Interviewer: The target is a YwqK family toxin-antitoxin system antitoxin from Porphyromonas, possibly a single domain of it.

Target sequence: MCLISFGEDRPSPTGVYESRYPDGTLRERCAYKDYKWEGLFERWHPNGQLSERCFYRGGLLDGLSEWWLDNGQISIRRTYKRGKLDGLYEEWYDNGQLKFRVECRCGRPHGLFQEWYDTGELKSSVMCNNGEIEKQWRQ

Starting nanobody, numbered sequentially rather than by an antibody scheme: DVQLVESGGGLVQPGGSLRLSCAASESTFSLHAMAWYRQGPGEQRELVAVILSDGSTMYADSVKGRFTISRDNAKNMVYLLMSNLRPEDTAVYYCNRVSSGPWGQGTQVTVSS

Predicted starting complex, target first:
């Protein structure tokens, strides 16, 4: 989202808009078309590393949305279609290991849901059916 | 410094209801998936419910239809509304980011017959 804190109601007809930290380094870049977010939205940490990248179409998230820590490590990744989760939703531990992954479809968790310990060891792997986590019986 | 404070537990009879609350630190709460876990006497901590950043939810089979997780990102709050409680729901309930520690003190829910 654009750091200027005005959202899609901001009077920004069409164009690319930027904001900067007090020292002049780039803080945020967002694109509008006809008063709606359209295309790439990016945000940076004060140290110049990318902190956020999202794609919009017609004011709605569409494509990847990613967040990074200030050391360049991926923290969160989500896949959207027309403003709804559709594809993978992933989060990582601060040490770079994958924390969990859940498949989503039409804005709902549906498919594989996996969790790991911060050591990288698998903690659980279960199926989710439209928001219901299915238990697996083990012999 | 992230801290989680659970509240709302108590003693209830079977069939009763409780609403648990979790206050999280201000940081990146709205970006992360949040969850309720529970740990019964002598048991391992188990996942109860998950709420993703967009409000989508997942529930353990044992609580589906009886529990509802919700969040208020503006207030950095997560809630668990528990209905039709059963003795097997007796546990200390914890709120946290999915798969994460450290854990708060939790809040005790006791369902006694």
């Amino acid at each position: 989202m654009c750091l200027i804190s005005f959202g899609e109601d901001r009077p920004s007809p069409t164009g690319v808009y930027e904001s900067r930290y007090p020292d002049g380094t780039l803080r945020e870049r967002c694109a509008y078309k006809d008063y709606k977010w359209e295309g790439l939205f990016e945000r940076w940490h004060p140290n110049g590393q990318l902190s956020e990248r999202c794609f919009y179409r017609g004011g709605l998230l569409d494509g990847l949305s990613e967040w990074w820590l200030d050391n360049g490590q991926i923290s969160i990744r989500r896949t959207y279609k027309r403003g709804k989760l559709d594809g993978l939703y992933e989060e990582w531990y601060d040490n770079g290991q994958l924390k969990f992954r859940v498949e989503c479809r039409c804005g709902r968790p549906h498919g594989l849901f996996q969790e790991w310990y911060d050591t990288g060891e698998l903690k659980s792997s279960v199926m989710c059916n439209n928001g219901e986590i299915e238990k697996q019986w083990r012999q | 410094d992230v801290q989680l404070v659970e509240s709302g537990g108590g003693l209830v009879q079977p069939g009763g209801s409780l609403r648990l609350s979790c206050a999280a630190s201000e940081s990146t709460f709205s970006l992360h998936a949040m969850a309720w876990y529970r740990q019964g006497p002598g048991e391992q901590r188990e996942l109860v419910a998950v709420i993703l950043s967009d409000g989508s939810t997942m529930y353990a089979d044992s609580v589906k239809g009886r529990f509802t997780i919700s969040r208020d990102n503006a207030k950095n709050m997560v809630y668990l509304l528990m209905s039709n409680l059963r003795p097997e729901d007796t546990a200390v309930y914890y709120c946290n980011r999915v798969s994460s520690g450290p854990w708060g003190q939790g809040t005790q829910v006791t369902v006694s017959s």

Designer: However plausible they seem, all structures and binding effects here are predictions, not measurements.

Interviewer: The first step swaps His32Tyr and Ser56Asp into the binder. His32, in CDR1, touches target Ile76 and hydrogen-bonds to Glu91; Ser56, in CDR2, touches target Pro109 and bonds to Gly107's backbone. Which way does binding move?

Designer: Sharply downward, in the prediction. No reliable bound arrangement emerges, so there are no new contacts to read and neither swap can be singled out.

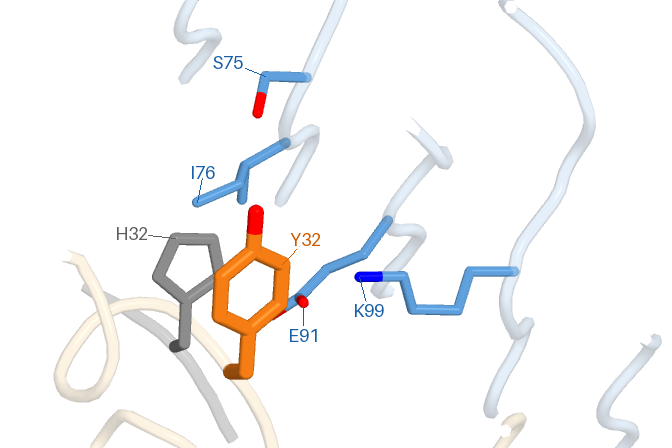
His32Tyr near target Ile76 and Glu91, with the old side chain gray, the new one orange and target residues blue. The close-ups each come from a single predicted structure, whose polar contacts are dashed; the text goes by what most predictions agree on, which may be fewer bonds.

Interviewer: Next come Leu31Val, Ser53Thr and Thr57Tyr. Leu31 rests against target Trp67, its backbone bonding to Arg78. Ser53 hydrogen-bonds to target Arg78 and Tyr89, while Thr57 grazes Pro109 and Gly131. How well does this version bind?

Designer: It is expected to bind far less well, and its placement is uncertain. Valine and threonine branch close to the backbone, which might crowd these loops, but tyrosine's bulk could also be responsible.

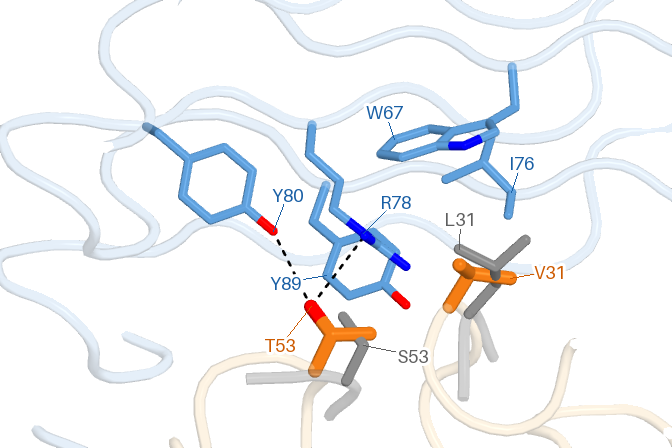
Leu31Val and Ser53Thr near target Trp67, Arg78 and Tyr89.

Interviewer: What do Met58Leu and Val98Trp do to recognition? Met58, in CDR2, nestles among target Val102, Pro109, Phe113, Cys128, Gly131 and Ile133. Val98, in CDR3, meets target Phe100 and Phe113.

Designer: Predicted recognition suffers badly, with no dependable complex. Both swaps stay hydrophobic, so shape may matter: leucine lacks methionine's flexible reach, and tryptophan needs much more room than valine.

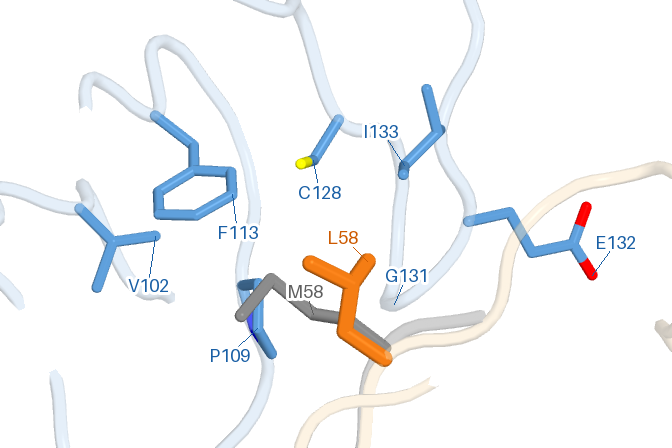
Met58Leu among target Val102, Pro109, Phe113 and Ile133.

Interviewer: Now Thr57Asn and Ser100Thr. Thr57 sits at the fringe of the interface, and Ser100 hydrogen-bonds to target Lys99. Up or down?

Designer: Steeply down, by prediction. Asn57 still brushes the target and Thr100 keeps the bond, though binder Ser56 loses touch with Pro109. So little change hardly explains the drop.

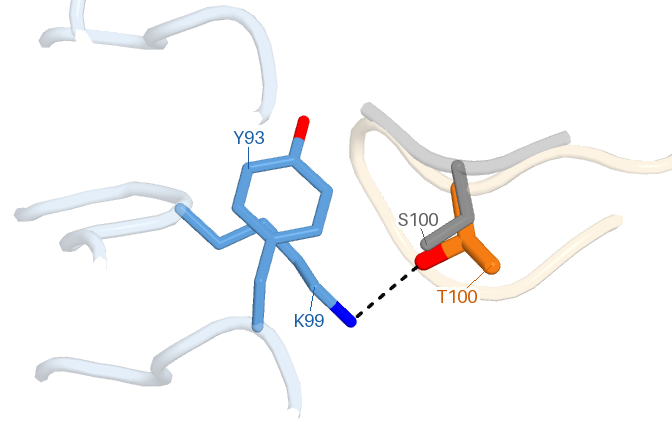
Ser100Thr beside target Tyr93 and Lys99.

Interviewer: Asp54, in CDR2, lies against target Leu85. How does the binder fare after Asp54Asn alone?

Designer: Much worse, as modelled. Asn54 keeps that contact and adds a hydrogen bond to target Gly107's backbone, while target Pro109 trades binder Ser56 for Leu52. The contacts give no clear cause, and an extra hydrogen bond is evidently no guarantee.

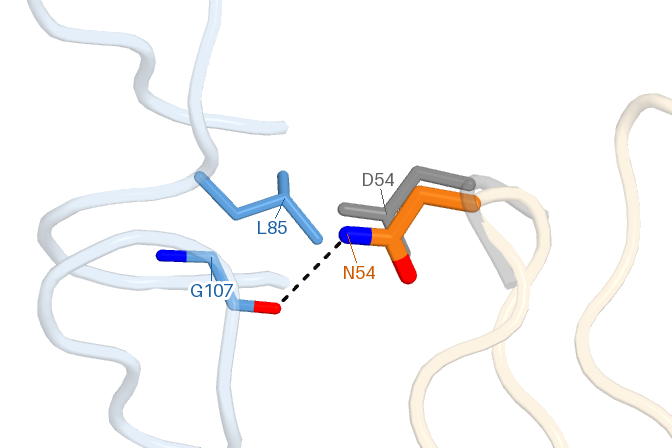
Asp54Asn with target Leu85 and Gly107.

Interviewer: Tyr59, also in CDR2, pairs its backbone with those of target Gly131 and Ile133. How does Tyr59Trp affect recognition?

Designer: Predicted recognition improves, making this the best design so far. Trp59 keeps the pairing and also presses against target Gly131 and Glu132, although binder Ser56 loses its hold on Gly107 and Pro109. The larger ring probably helps by covering more of that target loop.

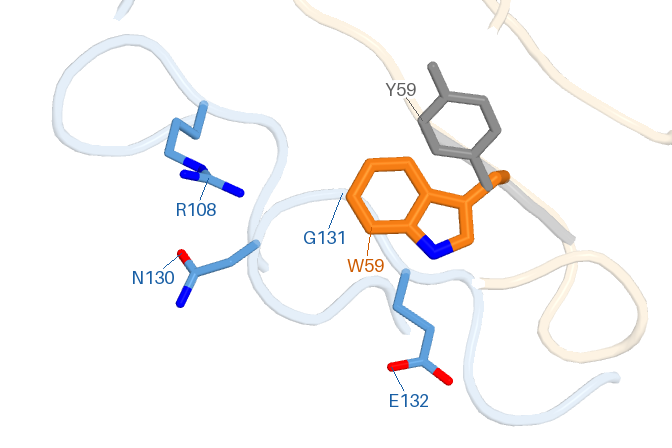
Tyr59Trp beside target Asn130, Gly131 and Glu132.

Interviewer: With Trp59 carried forward, take Val98Met and Ser99Trp. Val98 now touches target Phe100 and Glu115. Ser99 touches target Lys99 and hydrogen-bonds to Glu115 and, through its backbone, Tyr93. Which direction?

Designer: Far downward, as modelled, without a credible binding position. Both residues grow, so CDR3 may become overcrowded.

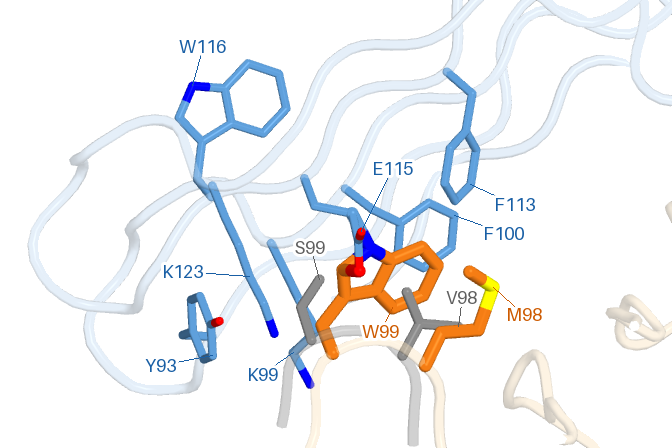
Ser99Trp and Val98Met near target Tyr93, Phe100 and Glu115.

Interviewer: Then His32Tyr, Trp59Tyr and Arg97Ser. His32 bonds to target Glu91, Trp59 covers the Gly131 loop, and Arg97, in CDR3, sits near the like-charged target Lys99. How well does that bind?

Designer: It is predicted to bind far less well than the best design so far, and the complex is unresolved. Serine should remove a repulsion, but any benefit is hidden in a combination that also gives up the tryptophan.

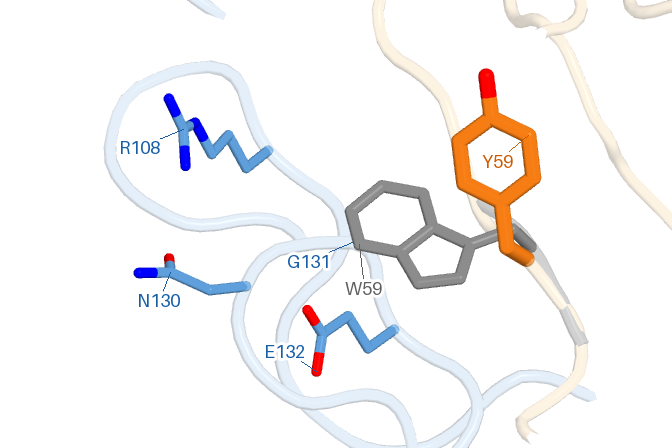
Trp59Tyr near target Gly131 and Glu132.

Interviewer: How does recognition respond to Leu31Arg, His32Tyr and Ser99Lys? The old residues touch target Trp67, Ile76 and Lys99, respectively, and His32 and Ser99 each bond to a target glutamate.

Designer: It is predicted to suffer greatly, with no trustworthy placement. Added positive charge near target Arg78 and Lys99 might contribute, but a joint result cannot rule out any individual swap.

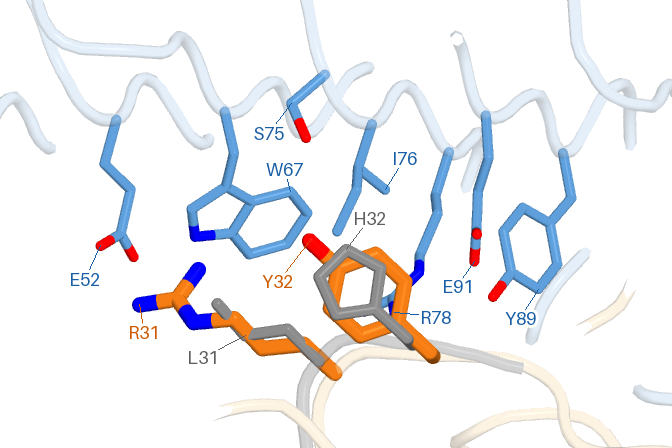
Leu31Arg and His32Tyr near target Trp67, Ile76, Arg78 and Glu91.

Interviewer: Consider Met58Trp, Trp59Ser and Ser100Trp. Met58 fills the hydrophobic patch around target Phe113, Trp59 lies along Gly131 and Glu132, and Ser100 bonds to target Lys99. Where does binding go?

Designer: The prediction falls a long way and offers no firm arrangement. A rigid ring may not fit where methionine does, and serine cannot cover what Trp59 covers, though the effects are inseparable.

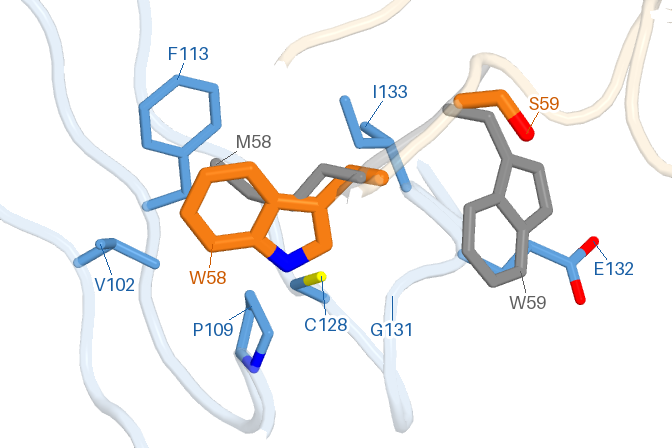
Met58Trp and Trp59Ser, laid onto the earlier design's pose, near target Phe113, Gly131 and Ile133.

Interviewer: And after His32Asn with Met58Gln? These replace the partner of target Glu91 and the occupant of that hydrophobic patch.

Designer: Computed binding is much weaker, and the binder finds no convincing position. Glutamine is roughly methionine's length, but its polar amide probably suits those greasy neighbours poorly. Asn32 may contribute too.

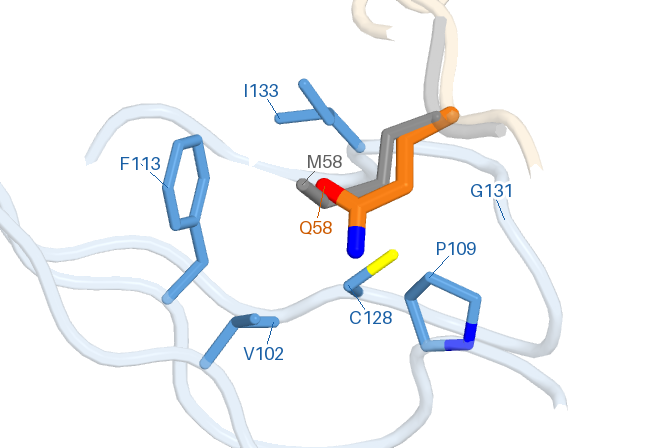
Met58Gln, laid onto the earlier design's pose, among target Val102, Phe113 and Ile133.

Interviewer: Ser56 now only skims target Leu85, Gly107 and Pro109. What does Ser56Asp alone do to recognition?

Designer: Predicted recognition suffers heavily. Asp56 remains peripheral, brushing target Arg108 as well, but binder Ser53 loses its side-chain and backbone bonds to target Tyr89. The swap may shift CDR2, and it could account for the first step's result without His32Tyr.

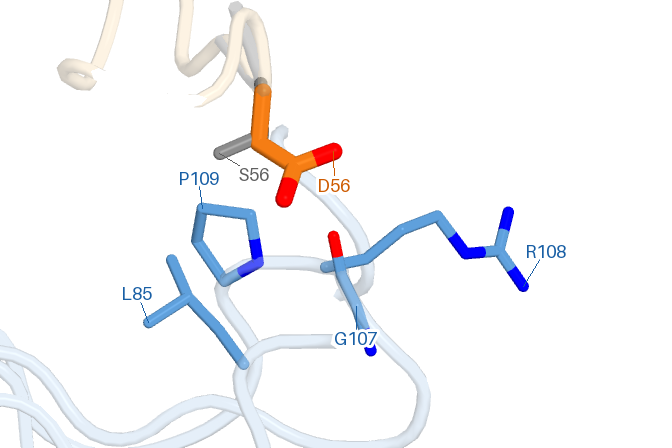
Ser56Asp near target Leu85, Gly107, Arg108 and Pro109.

Interviewer: Ser53 bonds to target Arg78 and Tyr89, reaching the latter through its backbone too. Which way does Ser53Arg send binding?

Designer: Strongly downward, in the prediction, with no settled complex. A long, positive side chain beside target Arg78 plausibly brings both crowding and repulsion.

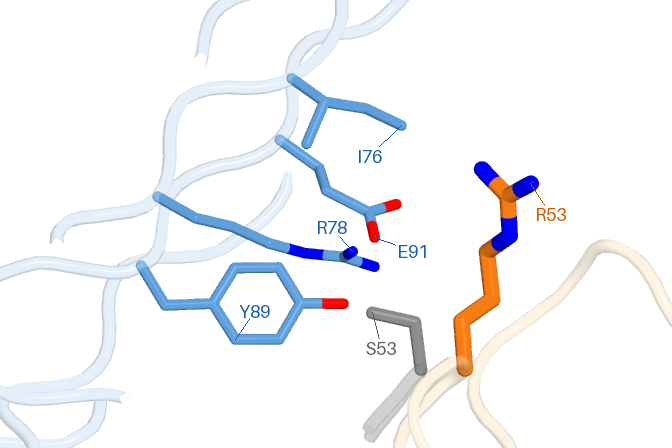
Ser53Arg near target Arg78, Tyr89 and Glu91.

Interviewer: Next are Leu52Val, Thr57Phe and Ser99Glu. Leu52 leans on target Tyr89, Thr57 grazes Pro109 and Gly131, and Ser99 bonds to Tyr93 and Glu115. How well does this bind?

Designer: It is expected to bind far less well, and its position stays in doubt. Glutamate could repel target Glu115, or valine could fall short of Tyr89, but neither is tested alone.

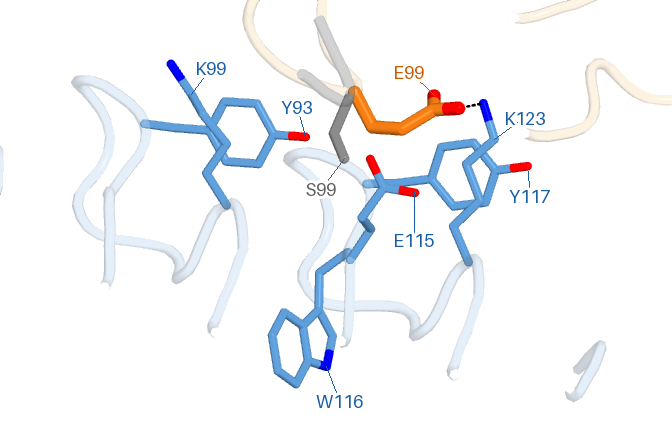
Ser99Glu near target Tyr93, Lys99 and Glu115.

Interviewer: What happens to recognition with Ser53Gly and Ser99Lys? The serines' side chains hydrogen-bond to target Arg78 and Tyr89, and to target Glu115, respectively.

Designer: It is predicted to improve, and both swaps join Trp59 in the best design so far. Gly53 keeps only the backbone bond to Tyr89. Binder Lys99 drops serine's bonds and lies against target Tyr93. Glycine may let CDR2 settle, and lysine's long hydrocarbon stem may suit an aromatic neighbour, but the credit cannot be divided.

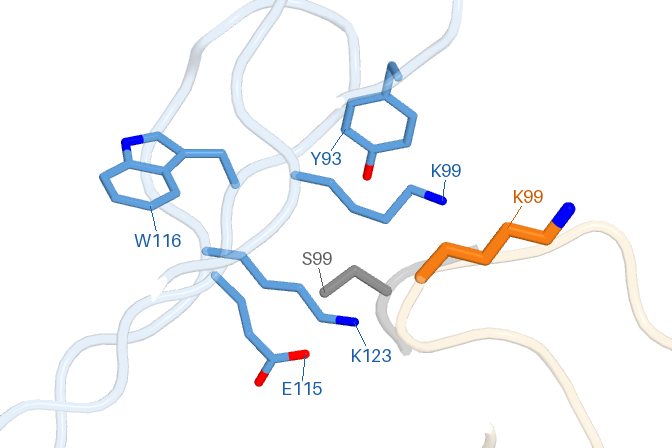
Ser99Lys near target Tyr93, Lys99 and Glu115.

Interviewer: From there, try Trp59Tyr alone, replacing the ring that covers target Gly131 and Glu132. Which direction?

Designer: Predicted binding goes down, so tryptophan stays. Tyr59 keeps the backbone pairing but loses that cover. Binder Lys64 also exchanges its salt bridge with target Glu132 for a bond to Asn130's backbone. This supports the idea that the larger ring helps here.

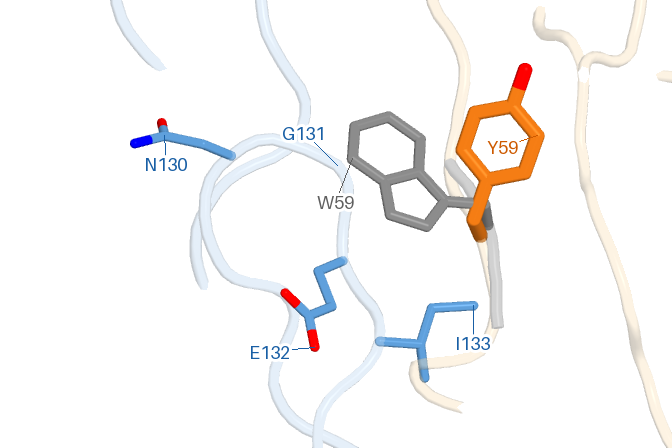
Trp59Tyr beside target Gly131, Glu132 and Ile133.

Interviewer: Now Leu31Arg, His32Tyr and Arg97Gln. Leu31 touches target Trp67, His32 touches Ile76 and bonds to Glu91, and Arg97 is near target Lys99. How well does the binder do?

Designer: It is predicted to bind better, and all three swaps enter the best design so far. Arg31 retains Trp67 and the backbone bond to Arg78 while reaching target Ile76. Tyr32 loses the hydrogen bond but spreads over target Ser75, Ile76 and Glu91. Gln97 removes the like-charge pairing, and its backbone bonds to target Lys99.

Interviewer: Doesn't an earlier step also combine Arg31, Tyr32 and Lys99 in the binder?

Designer: Yes, with a large predicted loss, but that version has Ser53 and Arg97. Broader CDR1 contact may pay off only with glycine at 53, less positive charge at 97, or both.

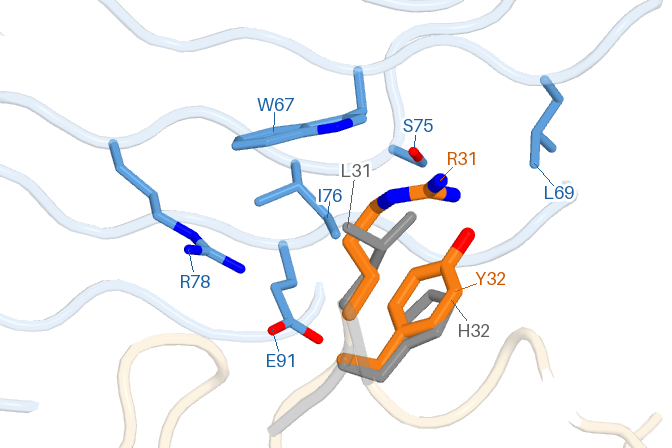
Leu31Arg and His32Tyr near target Trp67, Ser75, Ile76 and Glu91.

Interviewer: How do Arg31Leu, Gly53Pro and Trp59Tyr affect recognition? Arg31 spans target Trp67 and Ile76, Gly53's backbone bonds to Tyr89, and Trp59 covers Gly131 and Glu132.

Designer: Predicted recognition suffers severely, leaving no reliable complex. Proline stiffens the loop and has no backbone hydrogen to donate, which may disrupt the Tyr89 bond. The two reversions could add to the loss.

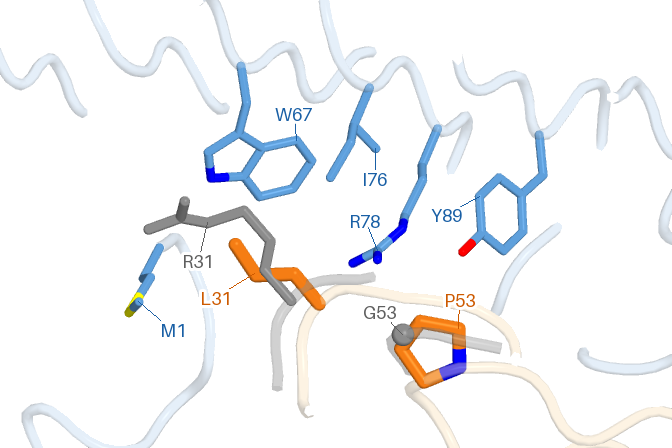
Arg31Leu and Gly53Pro near target Trp67, Arg78 and Tyr89.

Interviewer: Which design comes out best overall?

Designer: The one carrying Leu31Arg, His32Tyr, Ser53Gly, Tyr59Trp, Arg97Gln and Ser99Lys. It is predicted to bind far better than the start, with a confidently modelled interface.

Final sequence: DVQLVESGGGLVQPGGSLRLSCAASESTFSRYAMAWYRQGPGEQRELVAVILGDGSTMWADSVKGRFTISRDNAKNMVYLLMSNLRPEDTAVYYCNQVKSGPWGQGTQVTVSS

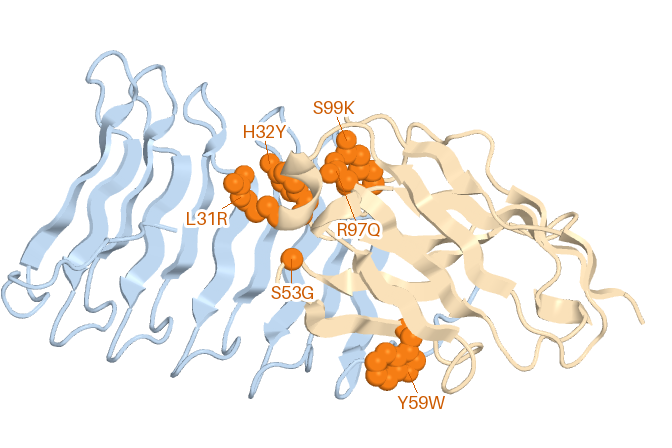
The whole final complex, target pale blue and binder pale orange, with side chains that differ from the start as orange spheres.

Interviewer: So what does this target want from a binder?

Designer: The predictions favor flexible, hydrophobic Met58 in the patch around target Phe113, though its replacements always come with other swaps. Beside it they favor Trp59, covering target Gly131 and Glu132 while its backbone pairs with Gly131 and Ile133. That is the only gain isolated to one swap. Framework Lys64 adds a salt bridge to target Glu132.

Along the target's strands, they favor long Arg31 and aromatic Tyr32 over Trp67 and Ile76, together with tiny Gly53 at Tyr89 and neutral Gln97 near target Lys99. Binder Ala33, Leu52 and Val98 supply compact hydrophobic contact with target Phe100, and binder Lys99 rests against Tyr93. The swapped residues here are supported only in combination.

The predictions disfavor arginine at binder position 53, asparagine at 54, aspartate at 56 and tyrosine in place of Trp59. Less certainly, they argue against bulk at 98 and against altering 57 or 58. Throughout, they seem to favor close side-chain fit with intact backbone bonds over extra side-chain hydrogen bonds.